# Side-chain changes in a minibinder against a Halolactibacillus flagellar protein

The target is a flagellar protein from Halolactibacillus, possibly a single domain of it.

Target sequence: MGIDINPLPKQAMLPSTRQIKEPLKPSQTFQSVLQQKKSVLTLTKHAQERMVERNIVLNQEKWQSIATQVEKAKQKGITDSLVLTNEAALVVSAKNQTVITMMDRQEASEKIFTNINGTIIID

Starting binder sequence: QHPPYFKFKGGKYRKQFEEFMDGFADFLTEEIKKSSGDKRRRLRMILRFGLRIERILSRIKTVSAKTLENIINNLLILIKNVLNDQ

Structure prediction before any mutation:
Amino acid sequence: MGIDINPLPKQAMLPSTRQIKEPLKPSQTFQSVLQQKKSVLTLTKHAQERMVERNIVLNQEKWQSIATQVEKAKQKGITDSLVLTNEAALVVSAKNQTVITMMDRQEASEKIFTNINGTIIID
Amino acid sequence: QHPPYFKFKGGKYRKQFEEFMDGFADFLTEEIKKSSGDKRRRLRMILRFGLRIERILSRIKTVSAKTLENIINNLLILIKNVLNDQ
């Protein structure tokens, strides 16, 4: 269930909407969530850029499953894993618990993945 | 290790999403001012991404709470990765 980003950006958001809102601090709800000391799966700079460029949005359950399965892969001695979901393919260093890159499924169908010693499929 | 987890509380999830996105935009705007170089570029990228998604959603009359939660959590993953990549 990926979201296809349309060419219509939000035009009125940044310069014209900052009026009476509390400009000096984030909302309490946002800040409280951001301050949680929970670990997140590490994404390389490249993987973050790919996620944005390809409009990849994975549901919460898939992110949780990826993190769990990548940890299990590490325990099995896997160093580099291909993770396949309906929305995207991810190349993950299980050794470092880090997403190295990601791509949508159409792009993945054109790629040859090398140096992969584990595969994780998440529906 | 778990991804960030955000869930709406109660039935007014569209209002909560708007409030989250206002805080998201305000926070990133301030962080961009305090940053430079590659960190600043990445924060700007995330801000533009969130605003682009919000614009797309404004053209859709019915969006589930689950979809909005997924979007929020994906934005949080990106933000935390930039802030933790020190």
């Amino acid at each position: 269930m990926g979201i296809d980003i349309n060419p219509l950006p939000k035009q009125a958001m940044l310069p014209s909407t900052r009026q009476i809102k509390e400009p000096l601090k984030p909302s309490q709800t946002f800040q409280s969530v951001l301050q949680q000391k929970k670990s997140v799966l590490t994404l390389t700079k490249h993987a973050q850029e790919r996620m944005v460029e390809r409009n990849i949005v994975l549901n919460q359950e898939k992110w949780q499953s990826i993190a769990t399965q990548v940890e299990k892969a590490k325990q099995k001695g896997i160093t580099d894993s291909l993770v396949l979901t309906n929305e995207a393919a991810l190349v993950v260093s299980a050794k470092n618990q880090t997403v190295i890159t990601m791509m949508d499924r159409q792009e993945a169908s054109e790629k040859i993945f090398t140096n992969i010693n584990g595969t994780i499929i998440i529906d | 290790q778990h991804p960030p987890y955000f869930k709406f509380k109660g039935g007014k999830y569209r209002k909560q999403f708007e409030e989250f996105m206002d805080g998201f935009a305000d926070f990133l705007t301030e962080e961009i001012k305090k940053s430079s170089g590659d960190k600043r570029r990445r924060l700007r990228m995330i801000l533009r991404f969130g605003l682009r998604i919000e614009r797309i959603l404004s053209r859709i009359k019915t969006v589930s709470a689950k979809t909005l939660e997924n979007i929020i959590n994906n934005l949080l993953i990106l933000i935390k990765n930039v802030l933790n990549d020190q």

All structures and shifts in binding described here are computed predictions, not measurements.

## Step 1

The binder changes are arginine 55 to serine and isoleucine 77 to methionine. Arg55, in helix 2, rests on target Leu8, Pro9 and Lys10; Ile77, in helix 3, meets target Leu43 and Trp63.

The variant is predicted to bind far worse, so the starting design remains the incumbent. Ser55 only grazes target Met13, and Met77 trades target Leu43 for Met51. Lost packing at either site could be responsible.

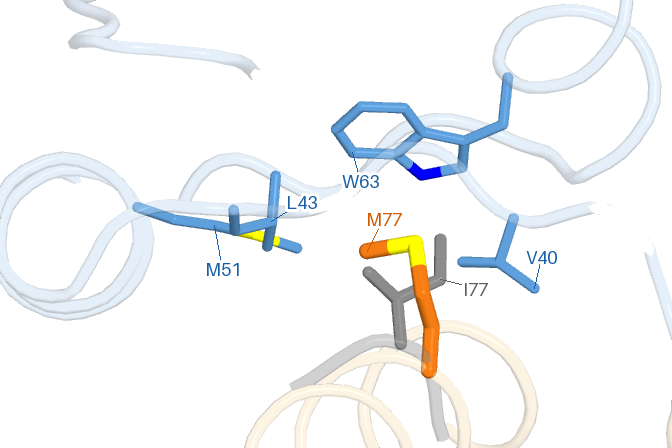
Isoleucine 77 to methionine near target Leu43, Met51 and Trp63, with the old side chain gray, the new orange and the target blue. Here and below, any dashes link polar atoms that lie close in one sampled model; the text follows the consensus of the predictions, so the two can differ.

## Step 2

In helix 2, aspartate 38 to leucine accompanies arginine 59 to proline. Asp38 forms a salt bridge with target Lys45, while Arg59 has no lasting contact.

The pair is flagged for a predicted affinity loss and dropped. Leu38 touches Lys45 without pairing its charge, and binder Arg41 loses its bridge to target Glu49. Proline may also distort the helix.

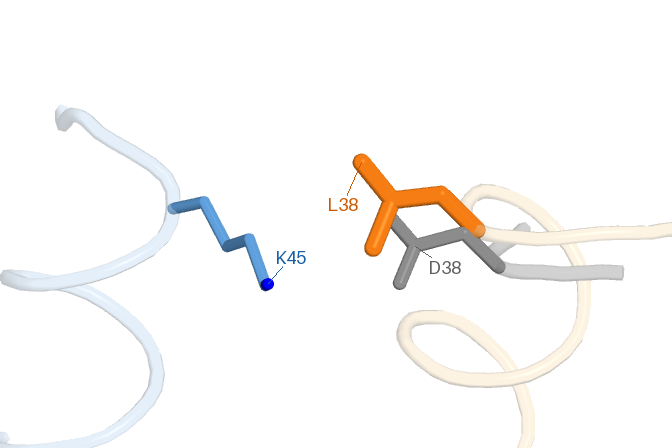
Aspartate 38 to leucine beside target Lys45.

## Step 3

The changes are phenylalanine 24 to tryptophan in helix 1 and lysine 80 to arginine in helix 3. Phe24 contacts target Phe30; Lys80 lies along target Leu34 and Val40 and hydrogen-bonds to the Gln36 backbone.

Modelled association deteriorates sharply, and the incumbent stays. In a shifted pose, Trp24 retains Phe30, while Arg80 leaves Val40 for target Lys38. Either larger side chain may fit poorly despite its similar chemistry.

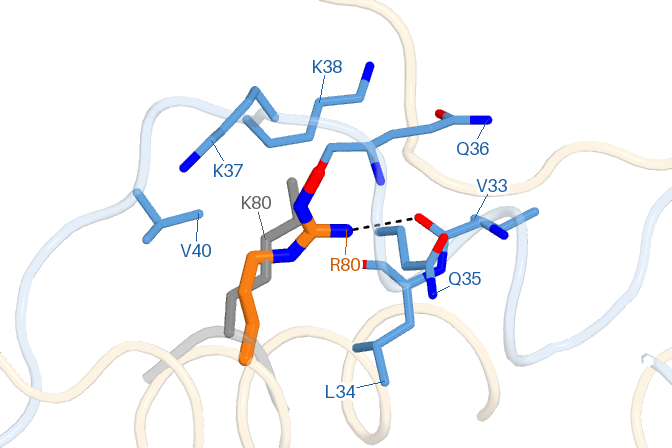
Lysine 80 to arginine near target Leu34, Gln36, Lys38 and Val40.

## Step 4

Aspartate 38 to serine is paired with asparagine 74 to tyrosine. Asp38 bridges to target Lys45. Asn74, in helix 3, nestles among target Met51, Val57 and Trp63, hydrogen-bonding to Trp63 and the Leu58 backbone.

These changes greatly weaken the predicted interaction and are discarded. No reliable pose emerges, so new contacts are unknown. Tyrosine may be too large for the asparagine's site.

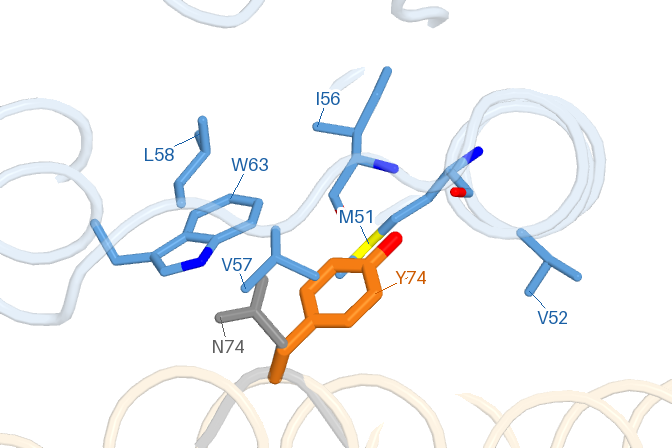
Asparagine 74 to tyrosine, overlaid on the incumbent's pose near target Met51, Val57, Leu58 and Trp63.

## Step 5

This step combines phenylalanine 27 to tryptophan with leucine 78 to phenylalanine. Phe27, in helix 1, covers target Phe30 and Leu34; Leu78, in helix 3, sits against target Gln48 and Met51.

The prediction marks this as a much poorer binder, and it is rejected. Its placement is too uncertain to assign contacts. Both side chains grow, making crowding a plausible cause.

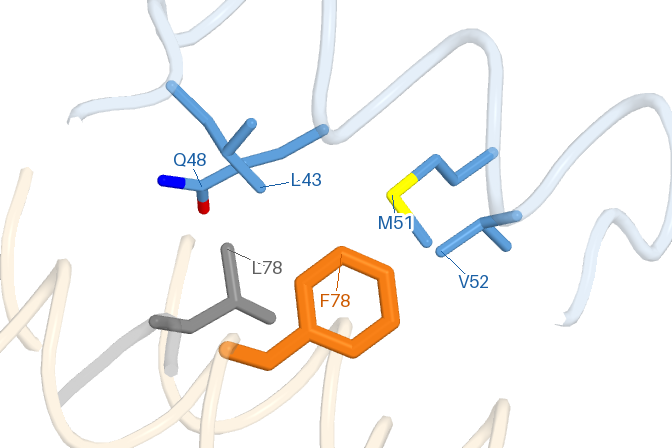
Leucine 78 to phenylalanine near target Leu43, Gln48, Met51 and Val52.

## Step 6

Helix 2 receives leucine 47 to valine and glutamate 54 to alanine. Leu47 has no persistent target contact, and Glu54 only brushes target Met13.

The complex is expected to be looser than with the incumbent, which stays. Neither new residue engages the target, but the pose moves, separating binder Tyr5 and Phe6 from target Gln60 and Val33. The effect may be indirect, through the binder's own packing.

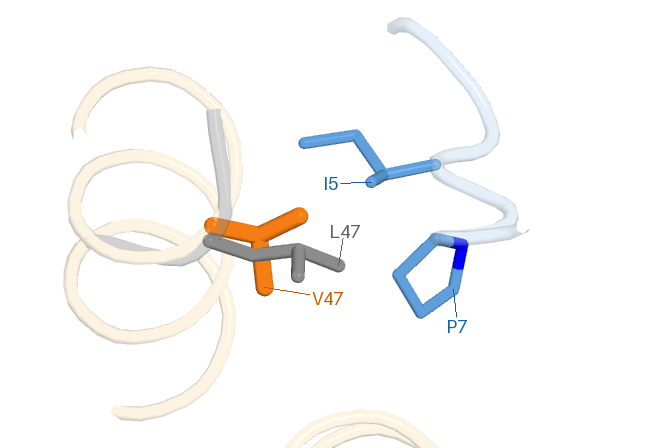
Leucine 47 to valine near target Ile5 and Pro7, with the old binder overlaid on the new pose.

## Step 7

The changes are leucine 51 to phenylalanine in helix 2 and valine 82 to arginine in helix 3. Leu51 grazes target Lys10 and Met13, and Val82 grazes target Gln48.

This variant is predicted to bind worse and is set aside. Phe51 finds no stable partner, and Arg82 approaches target Lys45, suggesting charge repulsion. As the pose shifts, binder Arg42 switches from target Gln48 to Glu49.

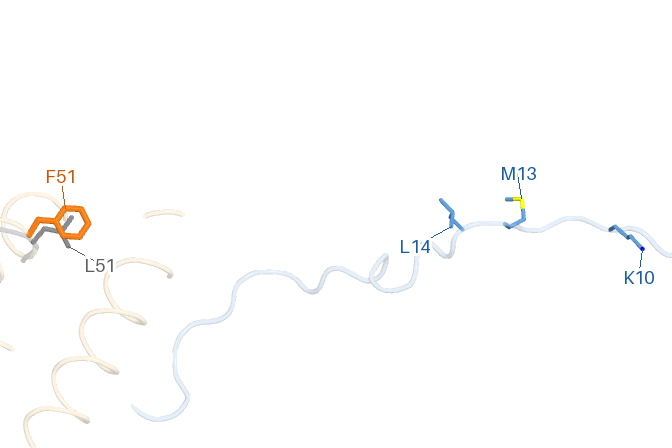
Leucine 51 to phenylalanine near target Lys10, Met13 and Leu14.

## Step 8

Phenylalanine 6 to isoleucine accompanies isoleucine 56 to glutamate. Phe6, in the N-terminal loop, contacts target Val33; Ile56, in helix 2, contacts target Ile5.

The pair is flagged for a predicted affinity gain, and the variant becomes the incumbent. The pose shifts, and neither new residue holds a consistent contact. The contacts do not explain the gain, though the two old ones appear dispensable.

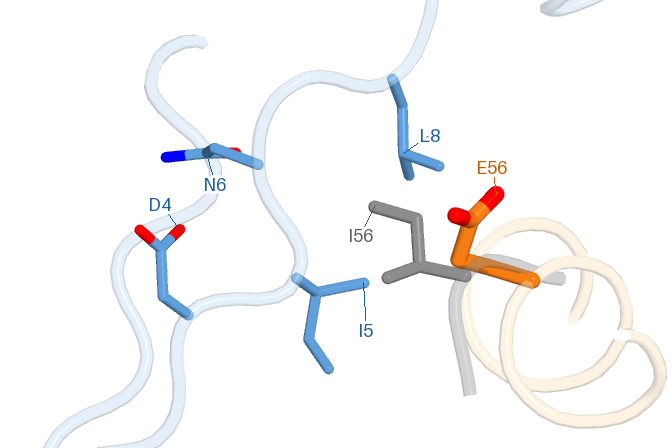
Isoleucine 56 to glutamate near target Asp4, Ile5, Asn6 and Leu8.

## Step 9

The changes are proline 4 to asparagine and methionine 21 to glutamine. Loop residue Pro4 now rests on target Gln60, while Met21, in helix 1, has no regular target partner.

Computed association deteriorates, and neither change is kept. The binder moves, with neither new residue engaging the target. A looser loop or poorer internal packing could contribute.

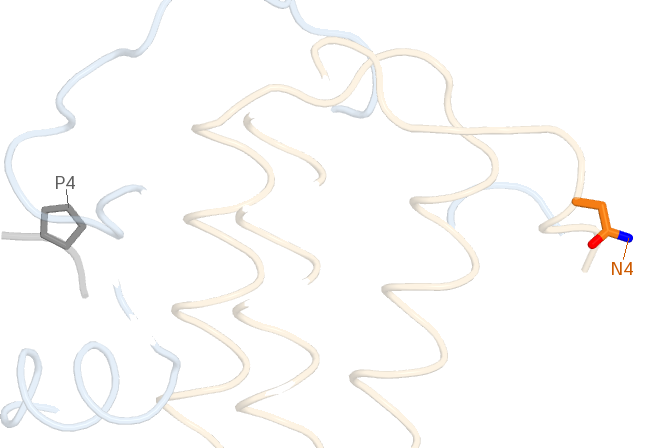
Proline 4 to asparagine, with the old binder overlaid on the new pose and no target residue close enough to draw.

## Step 10

Glutamate 56 to glycine is paired with leucine 76 to alanine. Glu56 has no lasting contact; Leu76, in helix 3, lies against target Phe30 and Leu34.

The changes weaken the predicted interaction and are dropped. Gly56 remains unengaged, Ala76 merely skims target Val33, and binder Asn81 loses its hydrogen bond to target Leu41. Alanine probably underfills the hydrophobic patch, and glycine may destabilize helix 2.

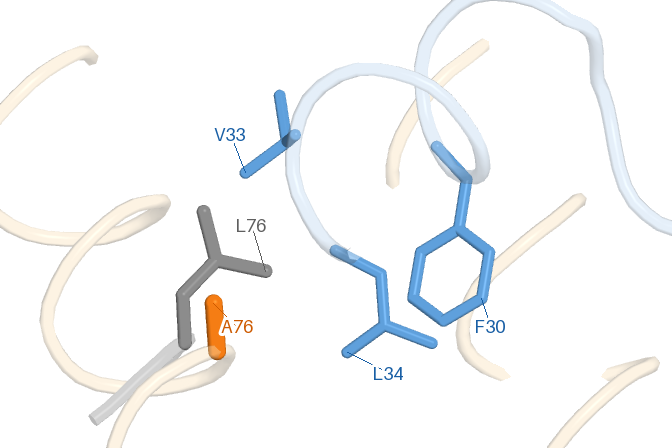
Leucine 76 to alanine near target Phe30, Val33 and Leu34.

## Step 11

This step combines proline 4 to valine with asparagine 74 to histidine. Pro4 contacts target Gln60; Asn74 touches target Met51 and Val57 and hydrogen-bonds to Leu58 and Trp63.

The prediction indicates a much poorer binder, so the incumbent stays. Val4 makes only glancing contacts. His74 keeps both hydrogen bonds and adds one to the target Ile56 backbone, yet the pose shifts and binder Lys80 leaves target Val40. Accommodating the ring may cost packing elsewhere.

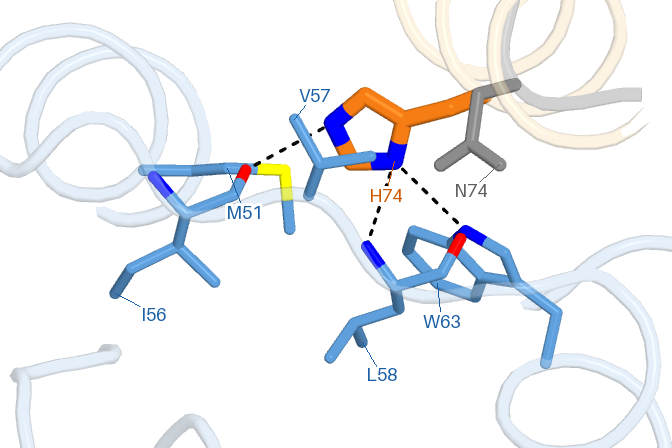
Asparagine 74 to histidine near target Met51, Ile56, Leu58 and Trp63.

## Step 12

The changes are glutamine 1 to aspartate at the N-terminus and isoleucine 53 to leucine in helix 2. Neither old residue consistently touches the target in the incumbent.

The complex is expected to be tighter, and both changes carry forward. Asp1 hydrogen-bonds to target Ser39, and Leu53 brushes target Asn55 and Val57. The new bond may anchor the loop, but the two contributions cannot be separated.

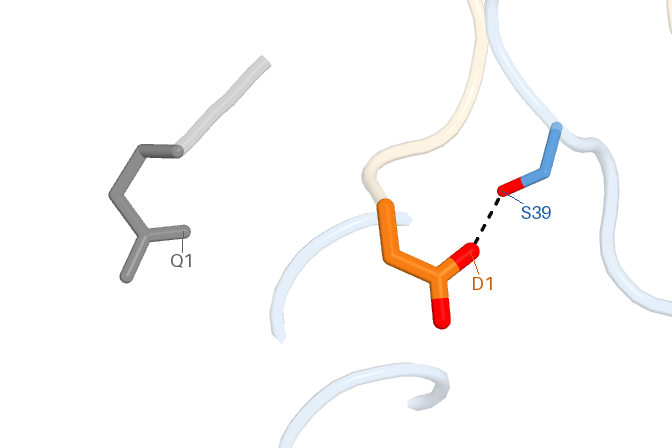
Glutamine 1 to aspartate beside target Ser39, with the old binder overlaid on the new pose.

## Step 13

The loop receives histidine 2 to proline and tyrosine 5 to phenylalanine. His2 skims target Lys38 and Ser39, while Tyr5 rests on target Gln60.

The variant is predicted to bind about as well, and the incumbent stands. Pro2 grazes Lys38, and Phe5 moves to target Val40, perhaps exchanging one contact for a comparable one.

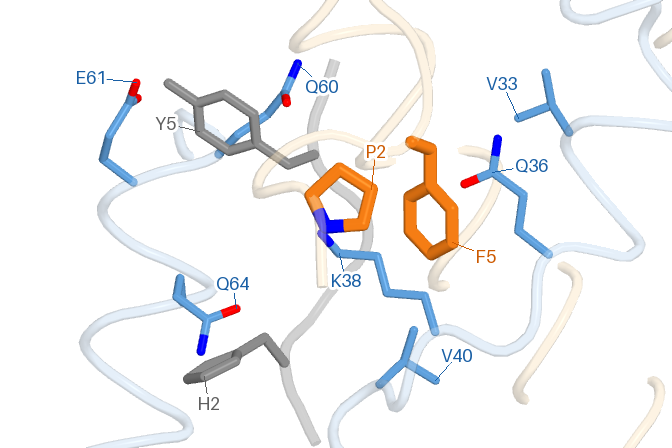
Histidine 2 to proline and tyrosine 5 to phenylalanine near target Lys38, Val40 and Gln60.

## Step 14

Proline 3 to tyrosine joins tyrosine 5 to phenylalanine. Pro3 lies against target Trp63 and Gln64, and Tyr5 against target Gln60.

The pair registers as roughly neutral for predicted affinity and is not adopted. Tyr3 keeps proline's partners and adds target Val40 and Leu41, hydrogen-bonding to the latter's backbone. The Phe5 backbone bonds to target Gln36. Lost proline rigidity may offset these additions.

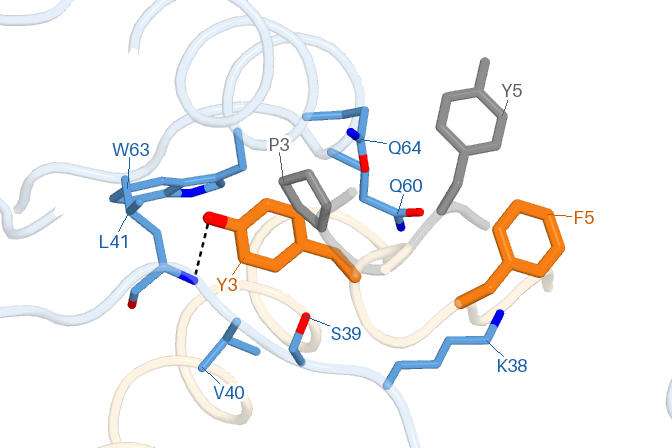
Proline 3 to tyrosine and tyrosine 5 to phenylalanine near target Val40, Leu41, Trp63 and Gln64.

## Step 15

The changes are phenylalanine 24 to tryptophan and phenylalanine 49 to alanine. Phe24 contacts target Phe30; Phe49, in helix 2, covers target Val52 and Asn55.

Modelled association falls steeply, and the incumbent stays. Trp24 retains Phe30, but Ala49 hardly reaches Val52, whose backbone loses its hydrogen bond from binder Arg52. Removing the ring probably costs packing, although Trp24, shared with step 3, is also suspect.

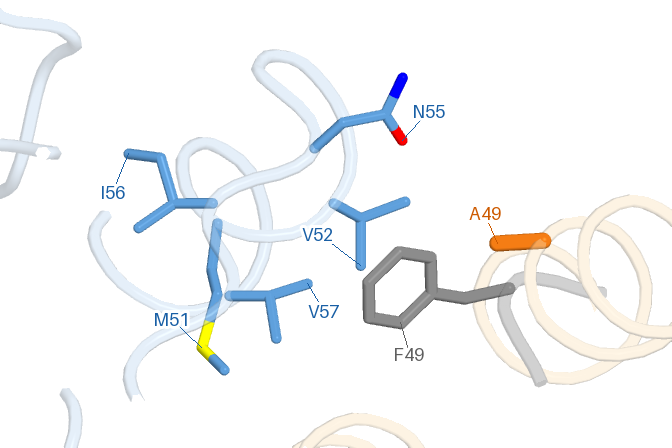
Phenylalanine 49 to alanine near target Val52, Asn55 and Val57.

## Step 16

Proline 3 to tyrosine accompanies proline 4 to asparagine. Pro3 meets target Trp63 and Gln64, and Pro4 now meets target Val40.

The changes leave the predicted interaction about level and are not kept. In a shifted pose, Tyr3 hydrogen-bonds to the target Leu41 backbone as binder Asn81 releases it, and Asn4 makes only light contacts. Gains and losses may cancel.

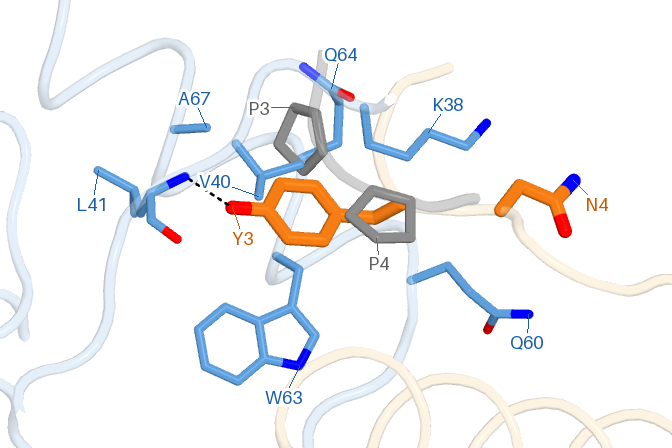
Proline 3 to tyrosine and proline 4 to asparagine near target Val40, Leu41, Trp63 and Gln64.

## Step 17

Phenylalanine 20 to isoleucine is paired with leucine 78 to glutamine. Phe20, in helix 1, spans target Thr29, Phe30 and Val33; Leu78 contacts target Gln48 and Met51.

The prediction points to a far poorer binder, which is rejected. No trustworthy pose results. Losing aromatic surface or burying a polar amide could each explain this.

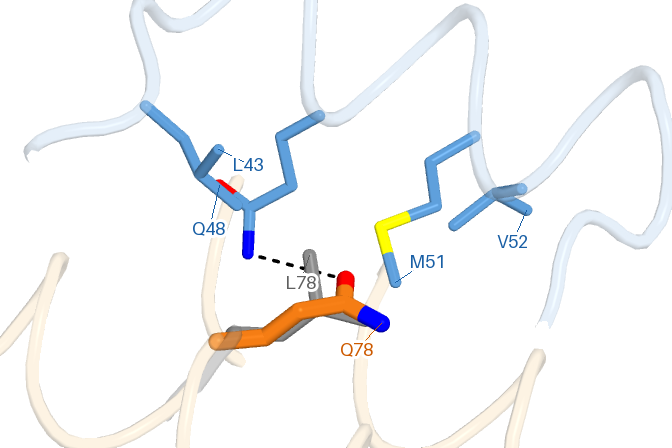
Leucine 78 to glutamine near target Leu43, Gln48, Met51 and Val52.

## Best design and predicted preferences

The best design comes from step 12 and is predicted to bind better than the start, with a confidently modelled interface. It carries glutamine 1 to aspartate, phenylalanine 6 to isoleucine, isoleucine 53 to leucine and isoleucine 56 to glutamate.

Final binder sequence: DHPPYIKFKGGKYRKQFEEFMDGFADFLTEEIKKSSGDKRRRLRMILRFGLRLERELSRIKTVSAKTLENIINNLLILIKNVLNDQ

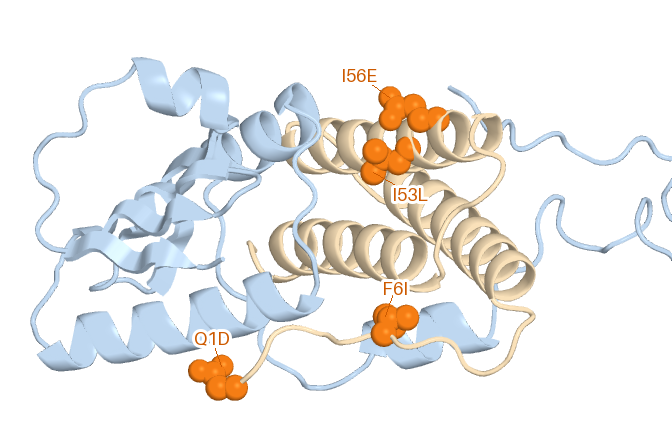
The final complex, with the target pale blue, the binder pale orange and side chains that differ from the start as orange spheres.

Because changes come in pairs, individual preferences are inferences. The predictions favor closely fitting hydrophobic side chains: binder Phe20, Phe24, Phe27 and Leu76 around target Phe30 and Leu34, binder Ile77 against target Leu43 and Trp63, and binder Phe49 and Leu78 along the target stretch from Gln48 to Asn55.

They also favor a compact amide at binder position 74, backbone hydrogen bonds from binder Lys80 and Asn81, and complementary charges from binder Asp38 and Arg41 toward target Lys45 and Glu49. The N-terminal loop and positions 53 and 56 offer the most room for change. The predictions argue against enlarging snug interface residues, trimming hydrophobic anchors to alanine, putting proline or glycine in helix 2, and adding positive charge near target Lys45.